Tuning a nanobody against an HxlR-type helix-turn-helix protein

A phenylalanine at the end of a helix, the second of an adjacent pair, marks this site on the HTH hxlR-type domain-containing protein from Methanobacteriaceae. The binder is a nanobody. All structures here, and all verdicts on whether binding rises, falls or holds, are computed rather than measured.

Target sequence: MAKFESNYCPVNETLKIISGKWHLLIIRDLFFGKTRFKEFKEDKPALSNKVLTECLKDLESNGLISKTNIDDSKITEYSLTEEGKRMNRILYELAMFTLEKDDTATDDESEEMTNIFKNTLNID

Starting nanobody: QWQLVESGGGLVQAGGSLRLSCTASGFTVDHYLIGWYRQTAGNEREWVAFINQNGRASYADSVKGRFTISRDNAKNTVYLQMNSLKPEDTAVYYCAAFELGYRYLKYYWGQGTPVTVSS

Predicted structure:
């Protein structure tokens, strides 16, 4: 039986991994240079410590992020794995969908923001 | 508190070269997208070059092949090497870093370093 002839949808399988908005937003934060638990919480008043902890565990168990302890400082840093970096195109298209709908931005402002996202996300 | 300080601007003849420096404090340059922008009188700032956290560079069409962005992580400094300068490159050059907030992107700017290219 071919894999795609039965209960298998690649979109649905990806959605199981990014099961809430916080999963994608943490991946976004990692692309933009954040690496620490407290940094992920900044400016996210609805994100509790418990939810963030669960999100980081989910991302790690799915192989999208890894953590490293910084020597004797007891600081944990998170980073994207090679697989996690492949989420870059999903984040890009989410941003472009919003930016292309924005009637209040000039062409120059839209181009600037597009270039910021392309370069941050490593998109050609 | 994130700060950026540009230096290296000045007067140079067309065809000449100049290297700009941008030294950061409060953050590590190899963790963030860092860019160079420039502004001519009466116009908005325009991007010139970006270097991302992986060291990958990108350039505006007007400077491709003439400008090179690079960084020195030990000095926490980003450089813009400007070769084959033209009078059209005359501008105030700004270093920029970007911090992502939950609801918007925050720009951090240096004070700028003026570059004048004479014919």
């Amino acid at each position: 039986m071919a894999k795609f002839e039965s209960n298998y949808c690649p979109v649905n399988e990806t959605l199981k991994i990014i099961s809430g908005k916080w999963h994608l937003l943490i991946i976004r934060d990692l692309f933009f240079g954040k690496t620490r638990f407290k940094e992920f919480k900044e400016d996210k008043p609805a994100l509790s410590n418990k939810v963030l902890t669960e999100c980081l565990k989910d991302l790690e168990s799915n192989g999208l992020i890894s953590k490293t302890n910084i020597d004797d400082s007891k600081i944990t840093e998170y980073s994207l794995t090679e697989e996690g970096k492949r989420m870059n195109r999903i984040l890009y298209e989410l941003a472009m969908f919003t930016l292309e709908k924005d009637d209040t931005a000039t062409d120059d402002e839209s181009e600037e923001m597009t270039n910021i996202f392309k370069n941050t996300l490593n998109i050609d | 508190q994130w700060q950026l300080v540009e230096s290296g601007g000045g007067l140079v003849q067309a065809g000449g070269s100049l290297r700009l420096s941008c030294t950061a404090s409060g953050f590590t340059v190899d963790h963030y997208l860092i860019g160079w922008y420039r502004q001519t009188a009466g116009n908005e700032r325009e991007w010139v070059a970006f270097i991302n956290q992986n060291g990958r560079a990108s350039y505006a069409d007007s400077v491709k092949g003439r400008f090179t962005i690079s960084r020195d992580n030990a000095k926490n400094t980003v450089y813009l090497q400007m070769n084959s300068l033209k009078p059209e490159d005359t501008a105030v050059y700004y270093c920029a870093a970007f911090e992502l907030g939950y609801r918007y992107l925050k720009y951090y700017w240096g004070q700028g370093t003026p570059v004048t290219v004479s014919s």

Numbering is sequential along each chain and follows no antibody scheme. That phenylalanine is target F32, and both CDR1 and CDR3 of the nanobody rest against it. Each variant is made from the incumbent, the best design so far, and compared with it.

1. What would you expect if Y32L were applied to the binder? Expect roughly unchanged binding. The CDR1 tyrosine lies against target F32 and G33, which leucine only grazes. New contacts may make up the difference: binder H31 meets target G33, binder W47 meets target E112, and binder Y102 hydrogen-bonds to target K21. The starting design remains the incumbent.

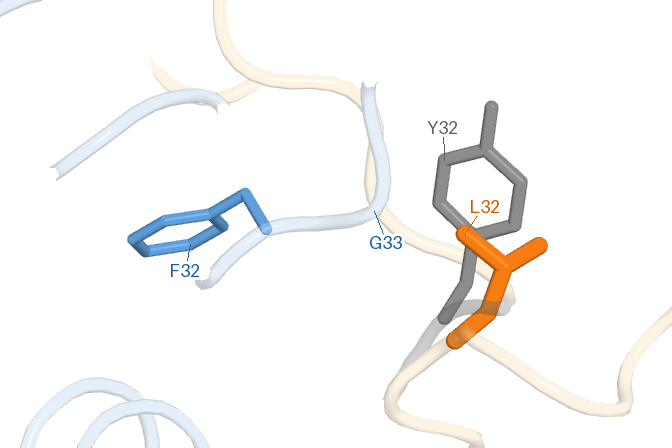
Y32L beside target F32 and G33, with the old side chain in gray, the new one in orange and target residues in blue. Dashes in these pictures mark polar contacts in a single prediction; the text goes by what most predictions agree on, which may be fewer bonds.

2. Could S58Y give the binder a tighter hold on the target? No, a looser hold is predicted. The small CDR2 serine hydrogen-bonds to target N119. Tyrosine may be too long to do the same, but the variant cannot be placed reliably on the target, so that is only an inference. Serine stays.

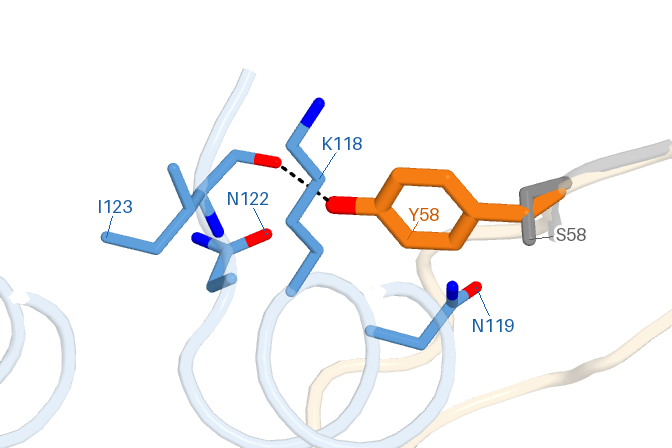
S58Y with target K118, N119, N122 and I123.

3. Does the F98V variant still hold on as well as before? Yes, about as well in the model. The CDR3 phenylalanine leans on target I116, whereas valine makes no lasting contact. Elsewhere, binder Y32 leaves target F32 and G33, and binder R56 loses its hydrogen bond to target N122. Binder W47 and N52 settle against target E112 and N119 respectively, perhaps compensating. The mutation is not kept.

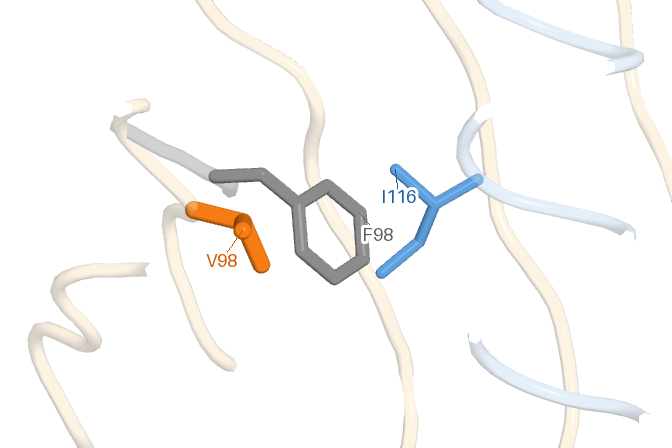
F98V next to target I116.

4. What would you expect from L100M? Expect much stronger binding. Like leucine, methionine at this CDR3 position rests on target R28 and F32, with a backbone hydrogen bond to target K34. The gains come next door: the backbones of binder G101 and Y102 now hydrogen-bond to target R28, and Y102 also bonds to target K21, although binder R56 loses its bond to target N122. The flexible, unbranched side chain may let the loop seat better. This variant becomes the incumbent.

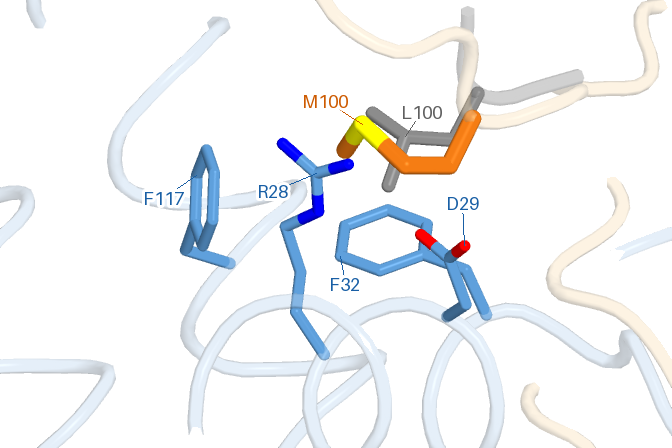
L100M among target R28, D29, F32 and F117.

5. Could Y102G tighten the hold? No, the modelled hold is looser. This CDR3 tyrosine lies across target W22, L25, D43 and K44 and hydrogen-bonds to target K21 and R28. Glycine merely brushes target R28, E42, D43 and K44. Losing the broad ring and its hydroxyl probably outweighs a new contact between binder Y107 and target I116. Tyrosine stays.

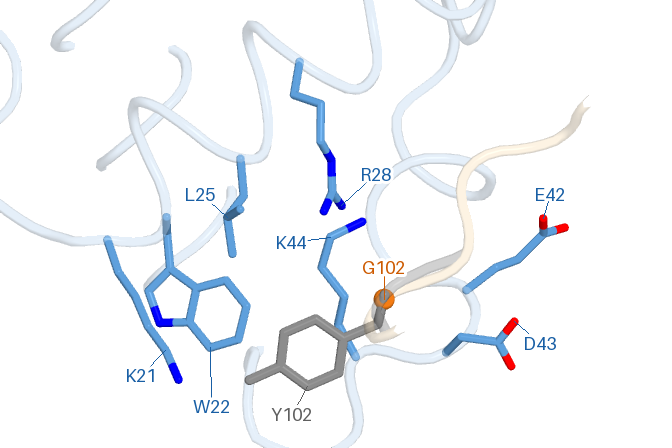
Y102G with target K21, W22, L25, R28, E42, D43 and K44.

6. Does the M100F variant hold on as well as the incumbent? No, it is predicted to hold less well. Phenylalanine keeps methionine's contacts with target R28, F32 and K34 and also reaches target F117, while binder E99 comes to rest on target K34. These added contacts do not explain the decline, though a rigid ring may fit less comfortably than a flexible chain. Methionine stays.

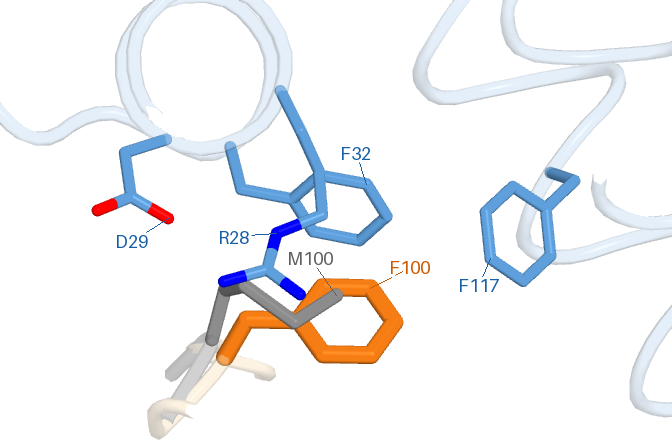
M100F among target R28, D29, F32 and F117.

7. What should happen with M100W? Expect weaker binding. Tryptophan also keeps the old contacts and reaches target F117, but binder Y102 comes away from target D43, and binder L105 from target F32. The bulky ring plausibly gains its reach by displacing its CDR3 neighbours. The incumbent stands.

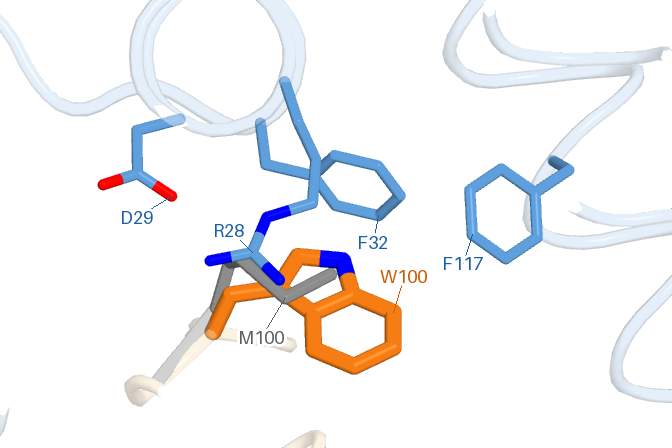
M100W among target R28, D29, F32 and F117.

8. Could F98R give a firmer grip? No, the computed grip is far looser. Arginine puts a positive charge where a nonpolar ring meets target I116. No trustworthy bound arrangement emerges, so its contacts are unknown, but burying a charge beside isoleucine would probably be costly. Phenylalanine stays.

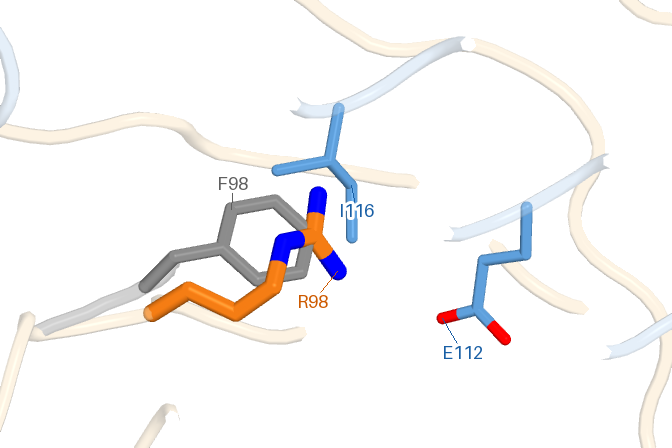
F98R near target E112 and I116.

9. Does the R56G variant still hold on as well as before? Yes, and it is predicted to hold even better. The CDR2 arginine forms a salt bridge with target D124, while glycine has no stable partner. The only gain is binder Y107 against target I116, so the contacts explain little. An exposed salt bridge is often worth little, and glycine may ease the loop's turn. R56G joins L100M in the incumbent.

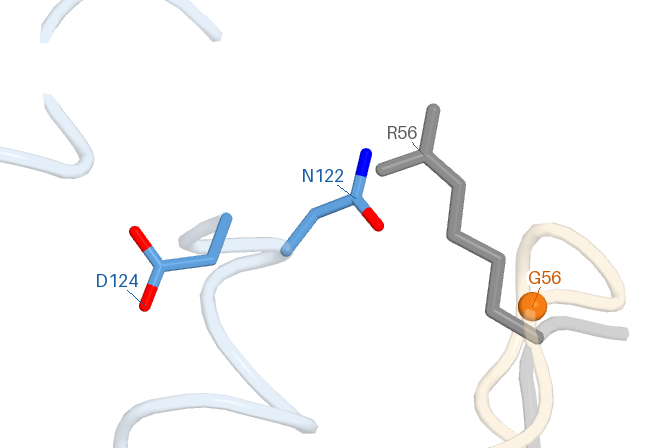
R56G near target N122 and D124.

10. What would you expect if the binder carried L105V? Weaker binding is the prediction. This CDR3 leucine spans a hydrophobic patch formed by target F32, M113 and I116. Valine keeps only M113 of that patch, suggesting that a nonpolar side chain here also needs enough reach. Leucine stays.

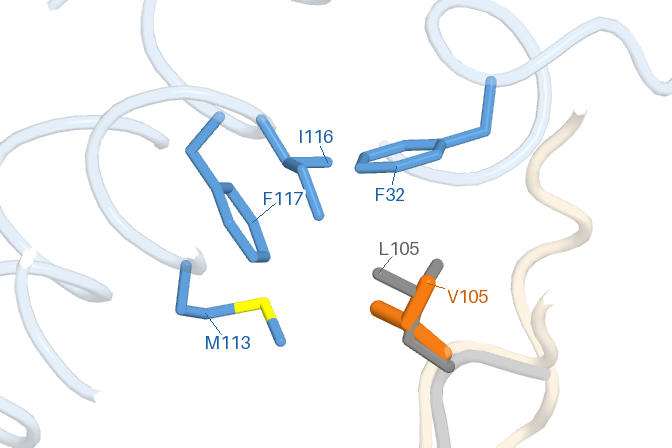
L105V with target F32, M113, I116 and F117.

11. Could F98I strengthen the hold? No, a far looser hold is predicted. Isoleucine hardly reaches target I116, the ring's partner. Binder Y32 loses target F32 and G33, while binder W47 gains target E111 and E112 and binder F50 gains target E112, as though the nanobody tilts. Valine causes similar losses on the starting design without a penalty, so the contacts do not explain the gap between the two. The incumbent keeps F98.

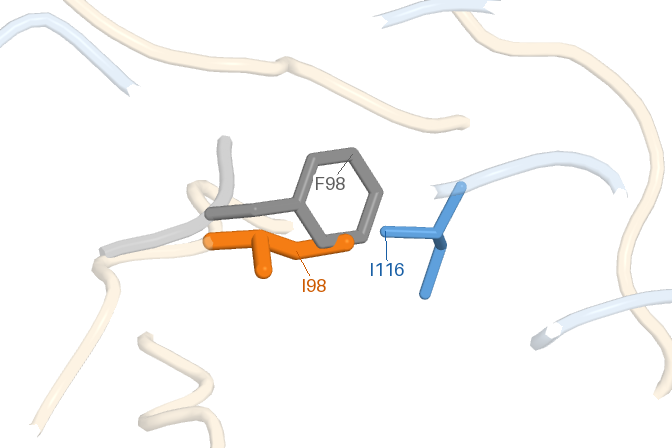
F98I next to target I116.

12. Does the S58T variant keep its hold? Yes, about equally well by prediction. Threonine preserves serine's hydrogen bond to target N119 and adds some packing against it. Set beside the tyrosine result, this suggests that a small hydroxyl-bearing side chain suits the position. With no clear gain, serine stays.

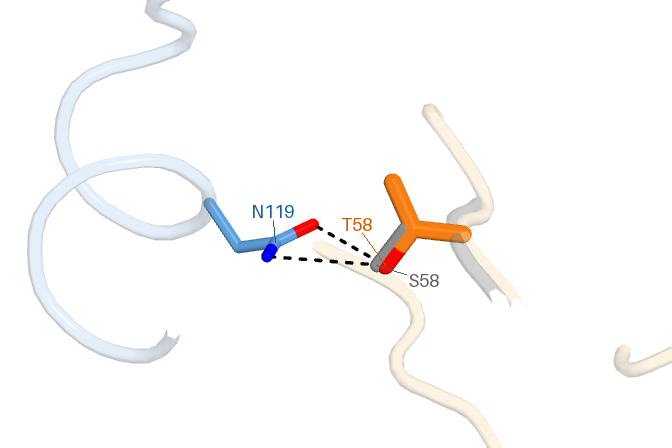
S58T next to target N119.

13. What would you expect of Q53I? Expect weaker binding. In the incumbent this CDR2 glutamine only skims target F31, and isoleucine does the same, so the contacts offer no explanation. A branched, nonpolar side chain may simply suit this part of the loop less well. Glutamine stays.

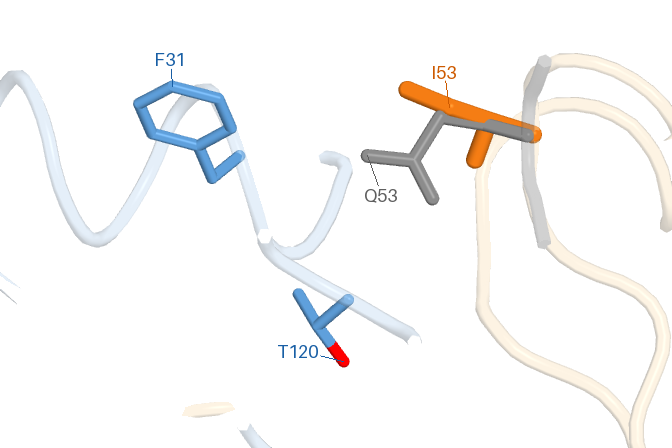
Q53I near target F31 and T120.

14. Could R103D give the binder a tighter hold? Yes, the modelled hold is tighter. Neither arginine nor aspartate at this CDR3 position touches the target consistently, but neighbouring binder Y104 gains a hydrogen bond to target D43. The charge reversal presumably acts indirectly, through the loop's shape or electrostatics. R103D is carried forward.

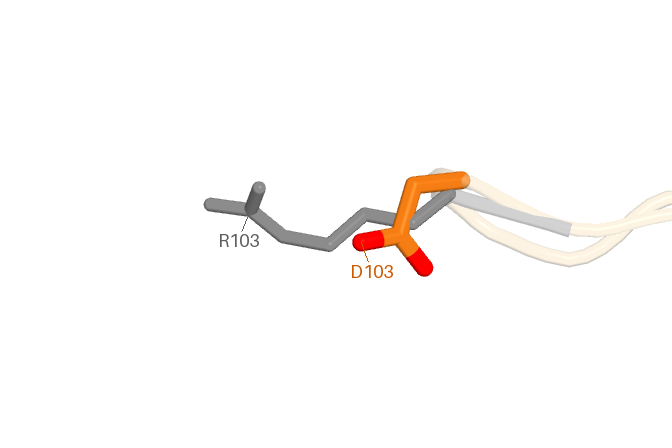
R103D, with no target residue close enough to be drawn.

15. Does the G101K variant hold on as well as the incumbent? Yes, its computed hold is much the same. Both residues hydrogen-bond to target R28 through the CDR3 backbone, which may be why a long side chain is tolerated. Lysine adds no contact, and binder Y104 loses its bond to target D43. Glycine stays.

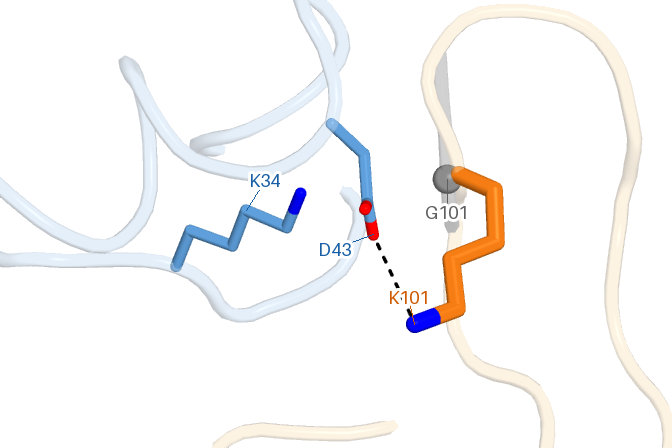
G101K near target K34 and D43.

16. What would you expect if N54F were applied? Expect stronger binding. The CDR2 asparagine scarcely meets target K85 and N122, whereas phenylalanine lies against both and against target F31. Its ring probably covers nonpolar surface that asparagine leaves open. Binder Q53 also gains a hydrogen bond to the backbone of target L30, and binder H31 meets target G33, although binder E44 nears the like-charged target D108. N54F enters the incumbent.

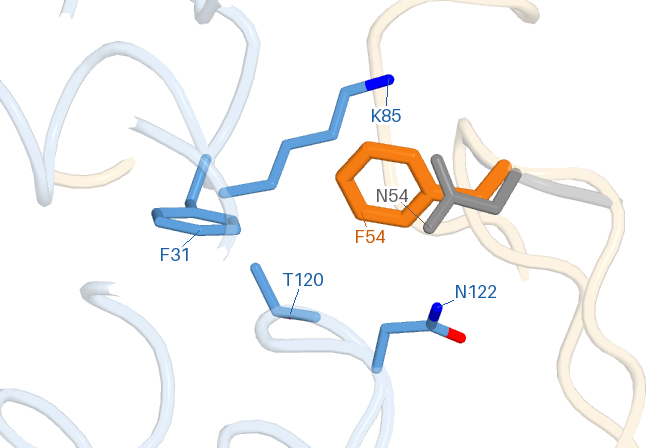
N54F with target F31, K85, T120 and N122.

17. Could L105D improve the grip? No, it is predicted to loosen it. Of leucine's partners, target F32, M113 and I116, aspartate only grazes M113. Binder F98 picks up target F32 and M113, but binder M100 loses its packing on target R28 and its backbone bond to target K34. A short, charged side chain seems ill suited to this hydrophobic patch. Leucine stays.

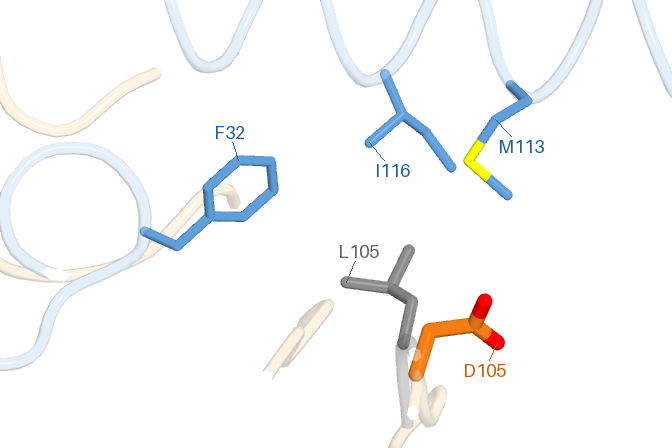
L105D with target F32, M113 and I116.

The best design overall is N54F+R56G+L100M+R103D. It is predicted to bind far better than the starting nanobody, and its interface is modelled with confidence.

Final nanobody: QWQLVESGGGLVQAGGSLRLSCTASGFTVDHYLIGWYRQTAGNEREWVAFINQFGGASYADSVKGRFTISRDNAKNTVYLQMNSLKPEDTAVYYCAAFEMGYDYLKYYWGQGTPVTVSS

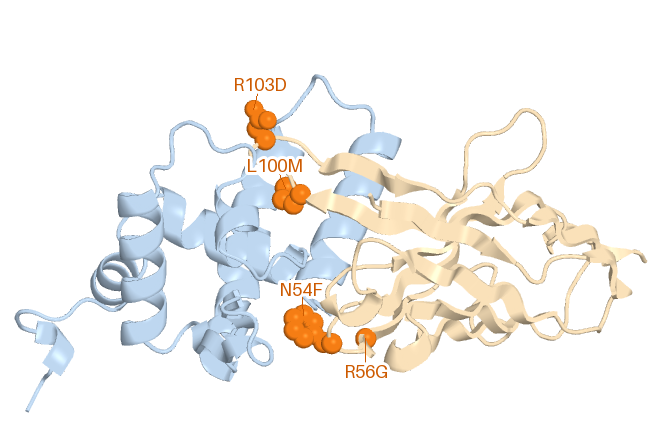
The whole final complex, with the target in pale blue, the binder in pale orange and side chains that differ from the start as orange spheres.

What, then, does this target want from a binder? The predictions favor well-fitted nonpolar side chains over target F32, M113 and I116: flexible methionine at binder position 100, leucine at 105 and phenylalanine at 98. They also favor aromatic rings on the flanks, with binder Y102 spread over target W22, L25, D43 and K44, and binder F54 against target F31 and K85.

Polar contacts surround this core. The models favor serine or threonine at binder position 58 for target N119, glutamine over isoleucine at 53, and a CDR3 backbone placed to hydrogen-bond with target R28 and K34. Glycine at binder position 56 and aspartate at 103 are preferred to arginine, although neither makes a lasting contact. Binder L33, Y37, W47, F50, N52 and Y107 also line the target from E112 to N122, but no variant tests them.

The predictions argue against rings at binder position 100, a shorter or acidic residue at 105, removing the ring at 102, tyrosine at 58, and arginine or isoleucine at 98, even though valine is tolerated there in the starting design. They appear to reward a side chain that lets its neighbours sit well more than one that simply touches more of the target.